The target is Plasmid stabilization system protein, from Verrucomicrobiota, and the binder is an antibody Fv with a heavy chain (HC) and a light chain (LC), each numbered sequentially from its first residue.

Target sequence: MKPIGVHAEAMEELADAMAFYESRAAGLGIDLQEKVDAAFARIQQSPEAWPPHKRGRFRKFFVERFPYVVFYLELPESILIVAIAHASRRPDYWTRRRVAE
Starting binder: VH: DVQLQESGPSLVKPSQTLSLTCSVTGDSKSGGEWSWIRKFPGNRLEYMGYVNLNGEAAYNPSLKSRISITRDTSKNQYYLDLNSVTTEDTATYYCANLFLDYWGQGTLVTVSA VL: DIVLTQSPATLSVTPGNSVSLSCRASQSVSFFLHWYQQKSHESPRLLIKYVSIRASGIPSRFRGRGRGTRFRLSINSVETEDFGMYFCQQNKGSPWTFGGGTKLEIK

A model of the two together, with the target as the first chain:
């Protein structure tokens, strides 16, 4: 199985989301972390199994029980998580991240 | 940028309550979520718990019966109370943000008769 | 509790050489493993978050890798400012825990 890497801005999105949900109830941010980790494991196991995002090379995974979408790209030696996006955010706000790095 | 400063007594007697304050500056939005961590002699670090924006807290189970973490939003201050202390609670106490990106300078508390 | 075991306990190095520090978890922590540096009389400073993401302002000579139960922090071309304690920390399981630390000292 290919290793998973996480874009720095995607990791910041996860941290912000966890803080937000933890502010609503103690432990809820940890529940989000568990669901995102499960999403990473499923993506790693079957990176071609999940819906493509539009016409590009990105794919998406809907996080269980939370309104978040994991966007990722399969590379030759790895899988890159490019965004962990709230479903209500402006579409494709993250597509320029690879260029900015 | 966020700055954190711990304050409180440096010496506490056994069986008393250890009470510390974390003062937060440079955080202009919501006050955030803040953690307490301690470092024992011998370099062992222990995560103690945190308080969220709503004043709700979560604690390390090993401390749950003795610990209270609270906040005063009007003063942008966060508090640690640890009841019934023993000499084994001697440590340097730090406040930090929830996920430990920023830490205060730390304050040494000695528990001794 | 998830126990993090760091090795070696002490690592002596001549500046300019490269080193690698180990952290082993008693059970899987997935990607939820972070590295901190603490110099004498200072507070811990975040170096690497989520295994491999350098914190803001951290030089590129610091690199992390690993997954699950085995993690490493590499420091290429150690500088004199790098000497001090290094801790790994996990936030996968409650309670969150730290490793016992590795002391990096001048040879």
């Amino acid at each position: 199985m290919k290793p998973i890497g996480v874009h720095a801005e995607a990791m910041e999105e996860l941290a912000d989301a966890m803080a937000f949900y933890e502010s609503r109830a103690a432990g809820l941010g940890i529940d989000l972390q568990e669901k995102v980790d499960a999403a990473f494991a499923r993506i790693q196991q079957s990176p071609e199994a999940w819906p493509p995002h539009k016409r590009g090379r990105f794919r998406k995974f809907f996080v269980e029980r939370f309104p978040y979408v994991v966007f990722y790209l399969e590379l030759p030696e790895s899988i890159l998580i490019v965004a962990i996006a709230h479903a209500s955010r402006r579409p494709d706000y993250w597509t320029r991240r690879r260029v900015a790095e | 940028d966020v700055q954190l400063q711990e304050s409180g007594p440096s010496l506490v007697k056994p069986s008393q309550t250890l009470s510390l304050t974390c003062s937060v500056t440079g955080d202009s939005k919501s006050g955030g979520e803040w953690s307490w961590i301690r470092k024992f002699p011998g370099n062992r670090l222990e995560y103690m718990g945190y308080v969220n924006l709503n004043g709700e807290a979560a604690y390390n189970p090993s401390l749950k019966s003795r610990i209270s973490i609270t906040r005063d939003t009007s003063k942008n201050q966060y508090y640690l109370d640890l009841n019934s202390v023993t000499t084994e609670d001697t440590a340097t106490y730090y406040c930090a943000n929830l996920f430990l990106d920023y830490w205060g300078q730390g304050t040494l508390v000695t528990v001794s008769a | 509790d998830i126990v993090l075991t760091q090795s070696p306990a002490t690592l002596s190095v001549t500046p300019g050489n490269s080193v690698s520090l180990s952290c082993r978890a008693s059970q899987s922590v997935s990607f939820f493993l972070h590295w901190y540096q603490q110099k004498s009389h200072e507070s811990p400073r975040l170096l690497i978050k989520y295994v491999s993401i350098r914190a803001s302002g951290i030089p590129s000579r610091f690199r992390g890798r690993g997954r699950g139960t085995r993690f490493r922090l590499s420091i290429n071309s150690v500088e004199t400012e790098d000497f001090g304690m290094y801790f790994c920390q996990q936030n996968k399981g409650s309670p969150w825990t730290f490793g016992g630390g590795t002391k990096l000292e001048i040879k």

Everything below, structures and binding effects alike, came out of a computer, and none of it was tested at the bench.

## Round 1: HC F99L

The replacement swapped Phe99 for leucine in CDR-H3. In the starting design, the first parent, that phenylalanine lay against the target's Met18 and Ala19.

Under F99L, predicted affinity for the target went up, so the variant became the new parent. Leu99 now sat on the target's Ala15 instead. Probably the smaller aliphatic side chain suited this alanine-lined stretch of helix better than a bulky ring.

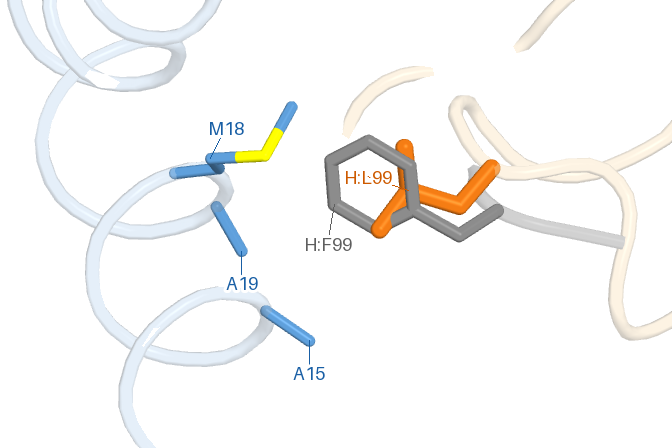
HC F99L, with the old side chain in gray, the new one in orange, and the target's Ala15, Met18 and Ala19 in blue. Only one of the repeated predictions is pictured each time, with dashes for its possible hydrogen bonds; the discussion ignores those that don't recur across predictions.

## Round 2: HC N54Y

Asn54 in CDR-H2 used its side chain to hydrogen-bond the backbone of the target's Arg24. The replacement put a tyrosine there.

It was through N54Y that the binder was modified, and its predicted affinity for the target fell a long way. The parent stayed. The model did not settle on a reliable pose, so there are no new contacts to read. Tyrosine lacks asparagine's amide and is much larger, which likely cost the hydrogen bond and the fit.

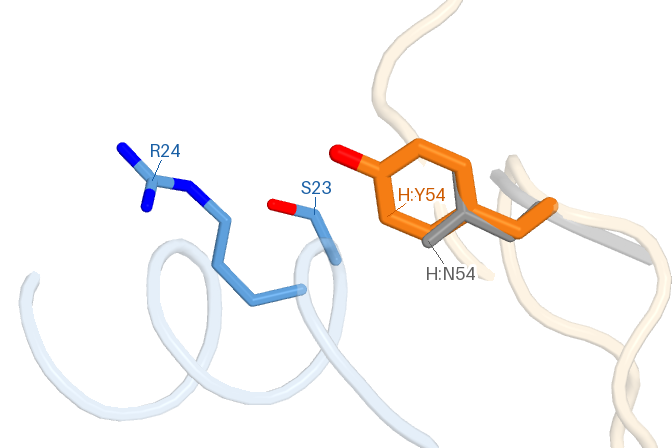
HC N54Y laid onto the earlier design's pose, with the target's Ser23 and Arg24.

## Round 3: LC F32D and N91S

Both replacements were in the light chain. Phe32 in CDR-L1 packed against the target's Leu14, Gln33 and Asp37. Asn91 in CDR-L3 hydrogen-bonded Gln33 through its own backbone.

For the F32D and N91S variant, predicted binding affinity declined sharply, and the parent was kept. No trustworthy pose came back. A plausible reason is that Asp32 placed a negative charge near the target's Asp37 while giving up the aromatic surface. With two changes made together, the blame can't be divided.

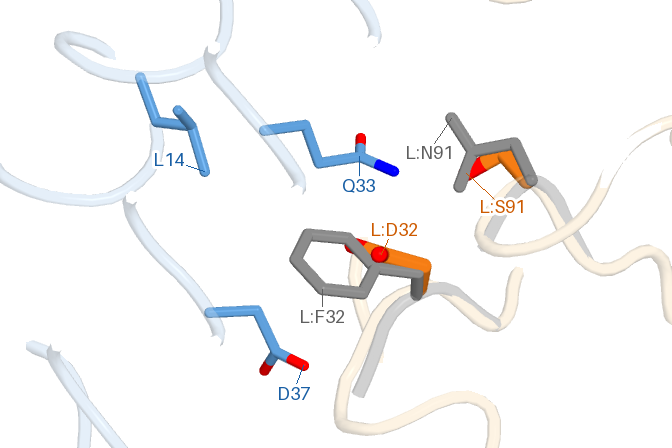
LC F32D and N91S laid onto the earlier design's pose, with the target's Leu14, Gln33 and Asp37.

## Round 4: HC E56D and LC Y50F

Glu56 in CDR-H2 hydrogen-bonded the backbone of the target's Ala26 through its side chain. Tyr50 in CDR-L2 rested on the target's Met11 and Ala15.

The paired E56D and Y50F change seemed, by prediction, to hurt badly, so the parent carried on. The pose was too uncertain to show what replaced the old contacts. Aspartate keeps the charge but is shorter than glutamate, so it may not have reached Ala26. Nothing here separates that from the loss of the tyrosine hydroxyl.

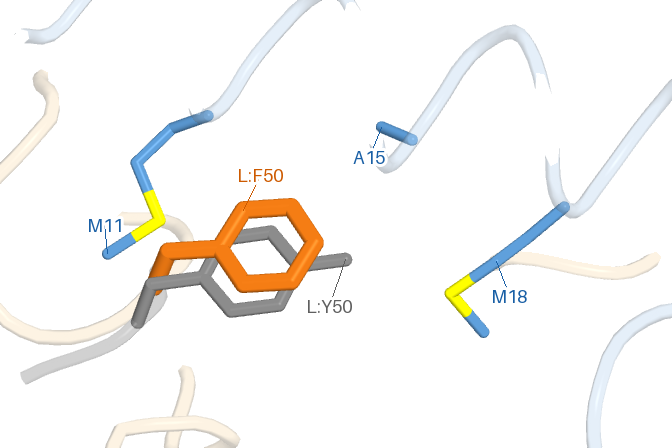
LC Y50F, with the target's Met11, Ala15 and Met18.

## Round 5: HC L98M and LC F32L

Leu98 in CDR-H3 packed on the target's Glu22. LC Phe32 was again the residue against Leu14, Gln33 and Asp37.

Under L98M and F32L, affinity for the target was predicted to go down, and by a large margin. The parent was unchanged. Once more the variant gave no dependable pose. Leucine is greasy like phenylalanine but smaller and not aromatic, so it may have filled the space at LC 32 poorly, though L98M could have contributed.

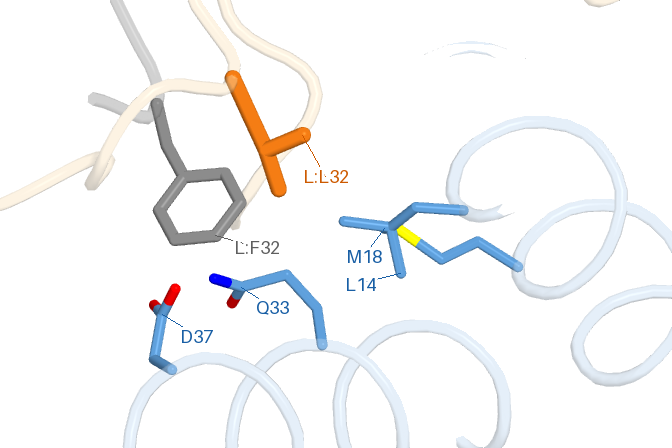
LC F32L, with the target's Leu14, Met18, Gln33 and Asp37.

## Round 6: LC S30R and F32R

Ser30 in CDR-L1 hydrogen-bonded the target's Asp37 with its side chain, next to Phe32 and its packing on Leu14, Gln33 and Asp37. Both became arginine.

It was through S30R and F32R that the binder was modified, and its affinity for the target was expected to fall steeply. The parent held its place. No pose could be relied on. Arginine should attract Asp37, so opposite charge evidently wasn't enough; two long, charged side chains may simply have been too bulky here.

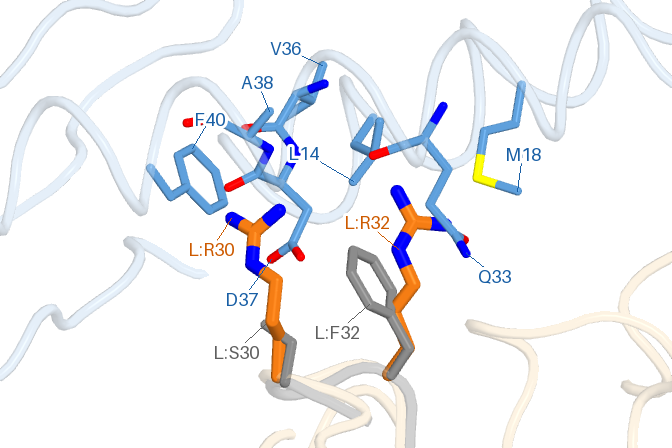
LC F32R and S30R laid onto the earlier design's pose, with the target's Leu14, Met18, Gln33, Val36, Asp37, Ala38 and Phe40.

## Round 7: HC E33V and LC N91Q

Glu33 in CDR-H1 packed on the target's Glu22 and Ser23, and its side chain hydrogen-bonded the backbone of Ser23. LC Asn91 still made its backbone hydrogen bond to Gln33.

For the E33V and N91Q variant, predicted binding affinity improved by a large step, making it the new parent. Val33 touched Ser23, and Gln91 kept the backbone bond. Nearby, HC Asn52 gained packing on Ser23, HC Leu53 gained a backbone-to-backbone hydrogen bond with Ser23, and HC Glu56 packed on Ala26. In exchange, HC Tyr50 lost contacts with Ala26 and Gly27, and LC Trp96 lost Ile30. The likeliest reason is that E33V removed a negative charge sitting beside the target's Glu22, though N91Q came along with it.

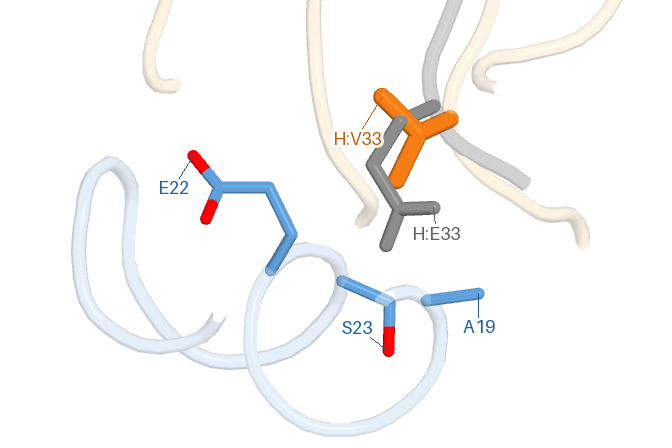
HC E33V, with the target's Ala19, Glu22 and Ser23.

## Round 8: HC V33S and A58Y

Val33 was the residue just installed, packed on the target's Ser23. Ala58 in CDR-H2 had no steady contact with the target.

The V33S and A58Y change seemed to hurt, according to the prediction, and the parent stayed. Ser33 hardly reached Ser23, Tyr58 found no lasting contact, and the backbone bond from HC Leu53 to Ser23 disappeared. Serine is smaller and more polar than valine, which probably left this spot underfilled.

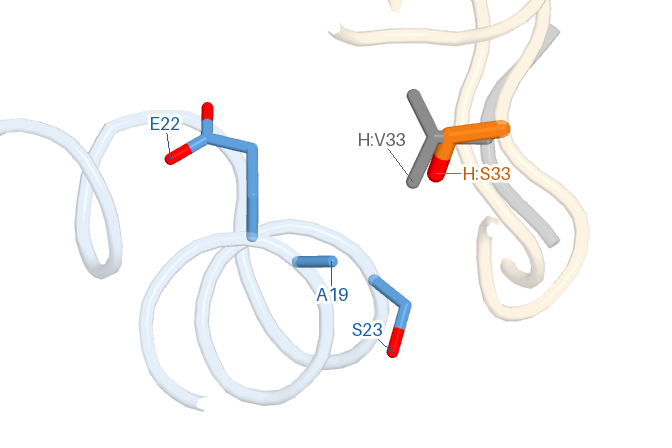
HC V33S, with the target's Ala19, Glu22 and Ser23.

## Round 9: HC E56L and LC W96V

Glu56 hydrogen-bonded the backbone of the target's Ala26 and packed on the same residue. Trp96 in CDR-L3 lay on the target's Met18.

Under E56L and W96V, predicted affinity for the target went down heavily, leaving the parent in place. The variant had no pose worth interpreting. A leucine side chain cannot hydrogen-bond, so the link to Ala26 would be lost, but shrinking the tryptophan may have mattered just as much.

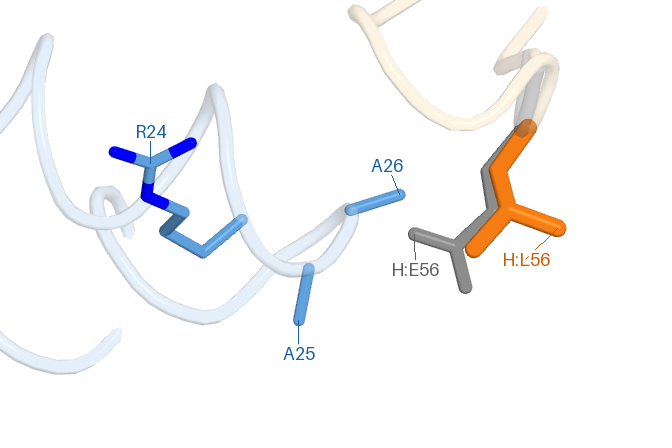
HC E56L laid onto the earlier design's pose, with the target's Arg24, Ala25 and Ala26.

## Round 10: HC A58Y and L98F, LC F31M

HC Ala58 still touched nothing steadily, and HC Leu98 packed on the target's Glu22. Phe31 in CDR-L1 sat among the target's Ile4, Val6, Met11 and Phe40.

It was through A58Y, L98F and F31M that the binder was modified, and its predicted affinity for the target rose. This became the new parent. Phe98 covered Met18 and Ala19 as well as Glu22. Met31 kept Val6, Met11 and Phe40 but not Ile4, while Tyr58 still had no steady contact. The wider reach of the larger Phe98 is a reasonable explanation, although the three replacements were never separated.

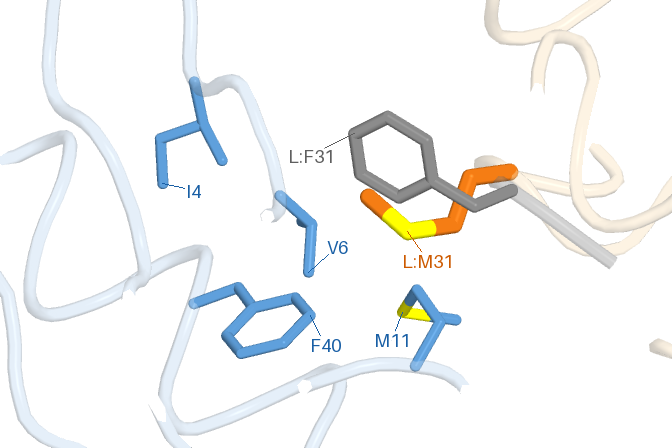
LC F31M, with the target's Ile4, Val6, Met11 and Phe40.

## Round 11: LC Y50L and K92I

LC Tyr50 packed on the target's Met11. Lys92 in CDR-L3 formed a salt bridge with the target's Asp37.

For the Y50L and K92I variant, predicted binding affinity declined, and the parent was retained. Leu50 touched Val6 and Met11, but Ile92 only grazed Gln33 and Asp37. LC Lys49 also dropped its salt bridge with the target's Glu12, despite some new greasy contacts nearby. Isoleucine has no charge to offer Asp37, which likely explains part of the loss.

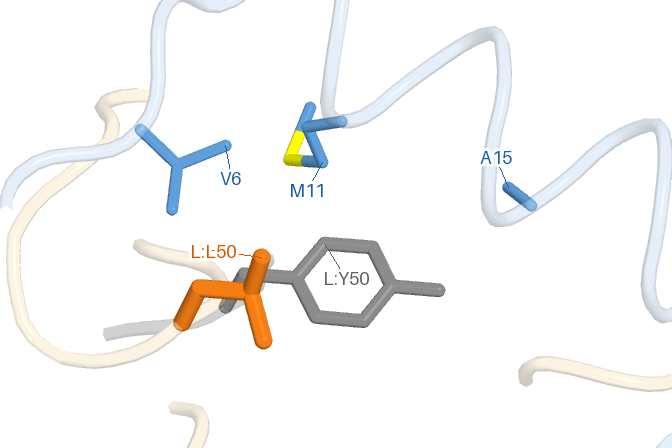
LC Y50L, with the target's Val6, Met11 and Ala15.

## Round 12: HC L99H and LC I53P

HC Leu99 rested on the target's Ala15. Ile53 in CDR-L2 packed on the target's Ala8 and Met11.

The L99H and I53P change seemed to hurt in the model, so the parent remained. His99 actually gained contacts: a side-chain hydrogen bond to the backbone of Ala15, plus packing on Ala15 and Met18. Pro53 kept both of its neighbors. Elsewhere, LC Met31 lost Met11 and LC Lys49 lost its salt bridge with Glu12. That lost charge pairing may have outweighed the local gains.

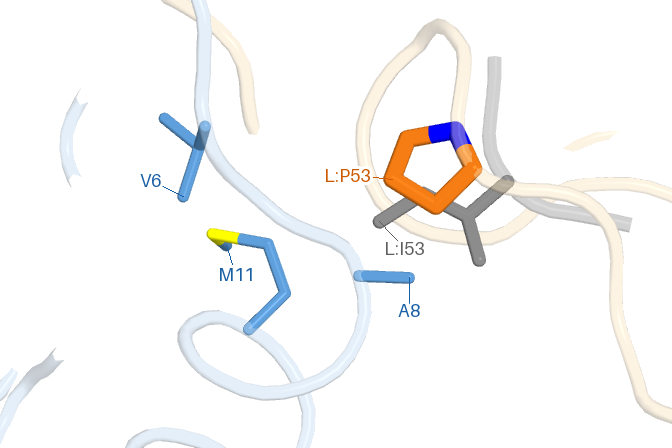
LC I53P, with the target's Val6, Ala8 and Met11.

## Round 13: HC Y50H and LC Y50V

Two different tyrosines share this number. HC Tyr50 hydrogen-bonded the target's Glu22 and packed on Glu22 and Ala26; LC Tyr50 packed on Met11.

Under Y50H and Y50V, predicted affinity for the target held steady. With no gain, the parent was kept. His50 retained its hydrogen bond and packing with Glu22, and Val50 stayed on Met11. HC Tyr58 picked up Gly27 and Ile30, and LC Trp96 picked up Ile30. Against that, HC Leu53 lost its backbone bond to Ser23, HC Glu56 its packing on Ala26, and LC Met31 its contact with Met11. The gains and losses may roughly have cancelled.

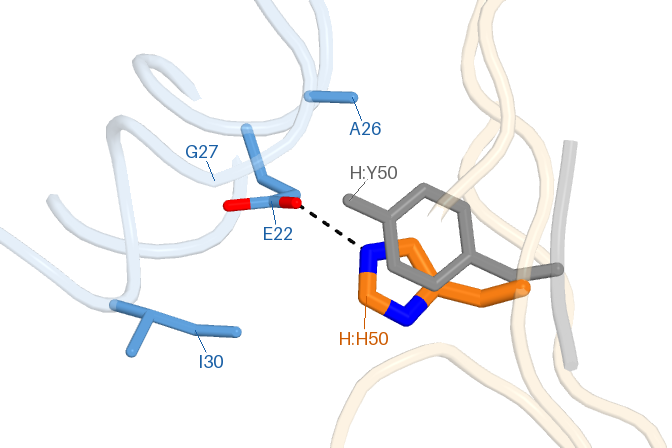
HC Y50H, with the target's Glu22, Ala26, Gly27 and Ile30.

## Round 14: HC S30E and N52T, LC F32Y

HC Ser30 only brushed the target's Ala19 and Ser23. HC Asn52 hydrogen-bonded the backbone of Glu22 through its side chain and packed on Ser23. LC Phe32 packed on Gln33 and Asp37.

It was through S30E, N52T and F32Y that the binder was modified, and its affinity for the target was predicted to fall. The parent stayed. Glu30 made the same faint contacts, and Tyr32 even added a hydrogen bond to Asp37. Thr52 packed on Ser23 and Ala26 but lost the bond to Glu22's backbone. Threonine has no amide, so that loss is a likely contributor.

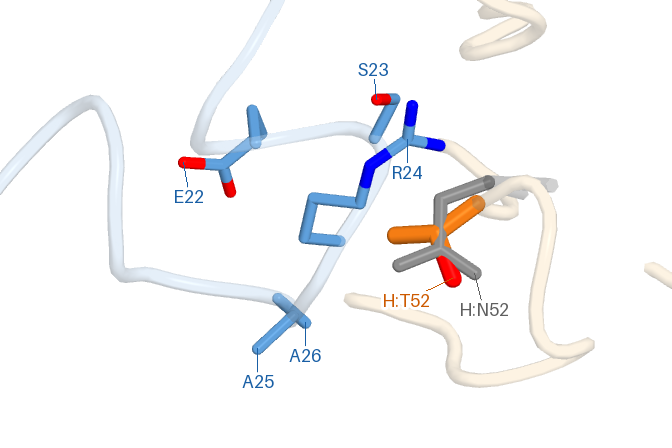
HC N52T, with the target's Glu22, Ser23, Arg24, Ala25 and Ala26.

## Round 15: HC N52Q

This replacement was made alone, at the same Asn52, with its hydrogen bond to the backbone of Glu22 and its packing on Ser23.

For the N52Q variant, predicted binding affinity declined by a wide margin, and the parent was unchanged. Gln52 moved onto Ala25 and lost both old contacts. HC Leu53 let go of Ser23, and HC Asn54 lost its bond to Arg24's backbone. New contacts from HC Tyr50 to Gly27 and LC Trp96 to Ile30 did not make up for it. Glutamine carries the same amide on a longer side chain, so the extra length probably upset the loop.

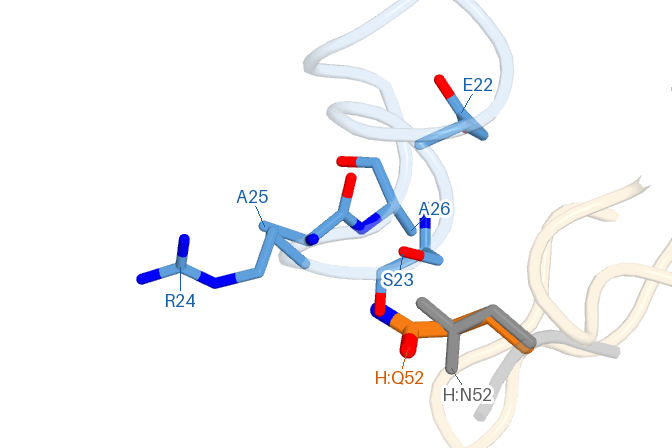
HC N52Q, with the target's Glu22, Ser23, Arg24, Ala25 and Ala26.

## Round 16: HC V33I and L53V, LC Y50L

HC Val33 packed on the target's Glu22 and Ser23. HC Leu53 packed on Ser23 and shared a backbone-to-backbone hydrogen bond with it. LC Tyr50 sat on Met11.

The V33I, L53V and Y50L change seemed to hurt a great deal, by prediction, and the parent was kept. Ile33 added Ala19 to its contacts, Leu50 stayed on Met11, and HC Asn54 gained a bond to Ser23's backbone. Val53 kept its packing but lost the backbone bond, and LC Met31 lost Met11. These modest shifts don't fully explain so large a drop; the extra bulk of isoleucine may have strained a tight spot.

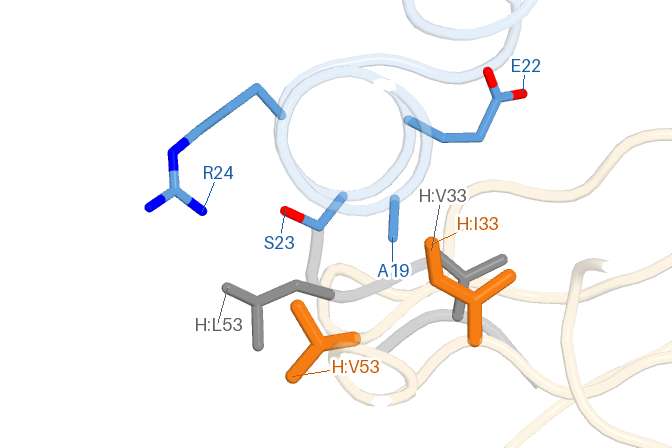
HC V33I and L53V, with the target's Ala19, Glu22, Ser23 and Arg24.

## Round 17: HC G31K and L99H, LC F32R

Gly31 in CDR-H1 hydrogen-bonded the target's Ser23 through its backbone. HC Leu99 packed on Ala15, and LC Phe32 on Gln33 and Asp37.

Under G31K, L99H and F32R, affinity for the target was predicted to go down severely, so the parent stood. Lys31 lay on Ala19 and Phe20 without the old bond to Ser23. His99 bonded Ala15's backbone and touched Met18, and Arg32 formed a salt bridge with Asp37. However, HC Leu53 lost its backbone bond to Ser23, and LC Ser30 lost Asp37. A long side chain in place of glycine probably disturbed the close approach to Ser23.

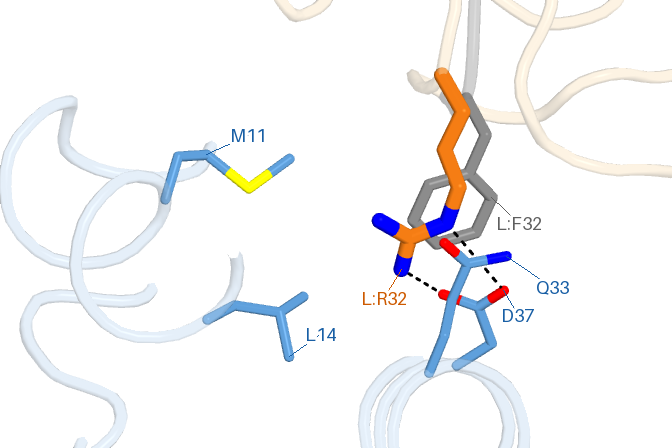
LC F32R, with the target's Met11, Leu14, Gln33 and Asp37.

## Where it ended up

The best design overall was the parent from round 10, predicted to bind far better than the starting design. It carries HC E33V, A58Y, L98F and F99L, and LC F31M and N91Q.

Final binder: VH: DVQLQESGPSLVKPSQTLSLTCSVTGDSKSGGVWSWIRKFPGNRLEYMGYVNLNGEAYYNPSLKSRISITRDTSKNQYYLDLNSVTTEDTATYYCANFLLDYWGQGTLVTVSA VL: DIVLTQSPATLSVTPGNSVSLSCRASQSVSMFLHWYQQKSHESPRLLIKYVSIRASGIPSRFRGRGRGTRFRLSINSVETEDFGMYFCQQQKGSPWTFGGGTKLEIK

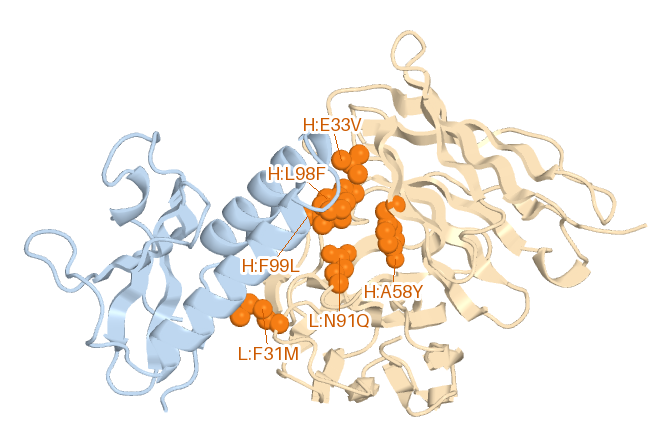
The whole final complex, target in pale blue and binder in pale orange, with the side chains that differ from the start as orange spheres.

## What this target wants from a binder

The predictions favor a CDR-H2 loop that fits closely along target residues 22 to 26. Asn52 is the clearest case: glutamine failed there on its own, and threonine failed in a group. Asn54 should stay a compact amide, since tyrosine alone was strongly disfavored. Glu56 looks worth keeping for its bond to Ala26, though its replacements were always paired with others.

At HC 33, beside the target's Glu22 and Ser23, a mid-sized, uncharged, greasy side chain looks best. Valine did better than glutamate, serine or isoleucine, always in combination. Gly31 is probably best left alone. On the helix around Ala15, Met18 and Ala19, leucine at HC 99 beat phenylalanine outright, and histidine appeared only in losing groups. Phenylalanine at HC 98 arrived with a winning group.

On the light chain, the predictions favor an aromatic at 32, with Lys92 and Ser30 facing Asp37 and Lys49 facing Glu12. Avoid a negative charge near Asp37, and don't count on arginine at 32 to help, even when it forms a salt bridge. Methionine at LC 31 suits the greasy patch of Val6, Met11 and Phe40. LC 50 and HC 50 look more forgiving, since valine and histidine there, tried together, cost nothing noticeable.

The broader lesson is that a new contact is not automatically a gain: several variants added one and still lost ground when neighboring contacts gave way.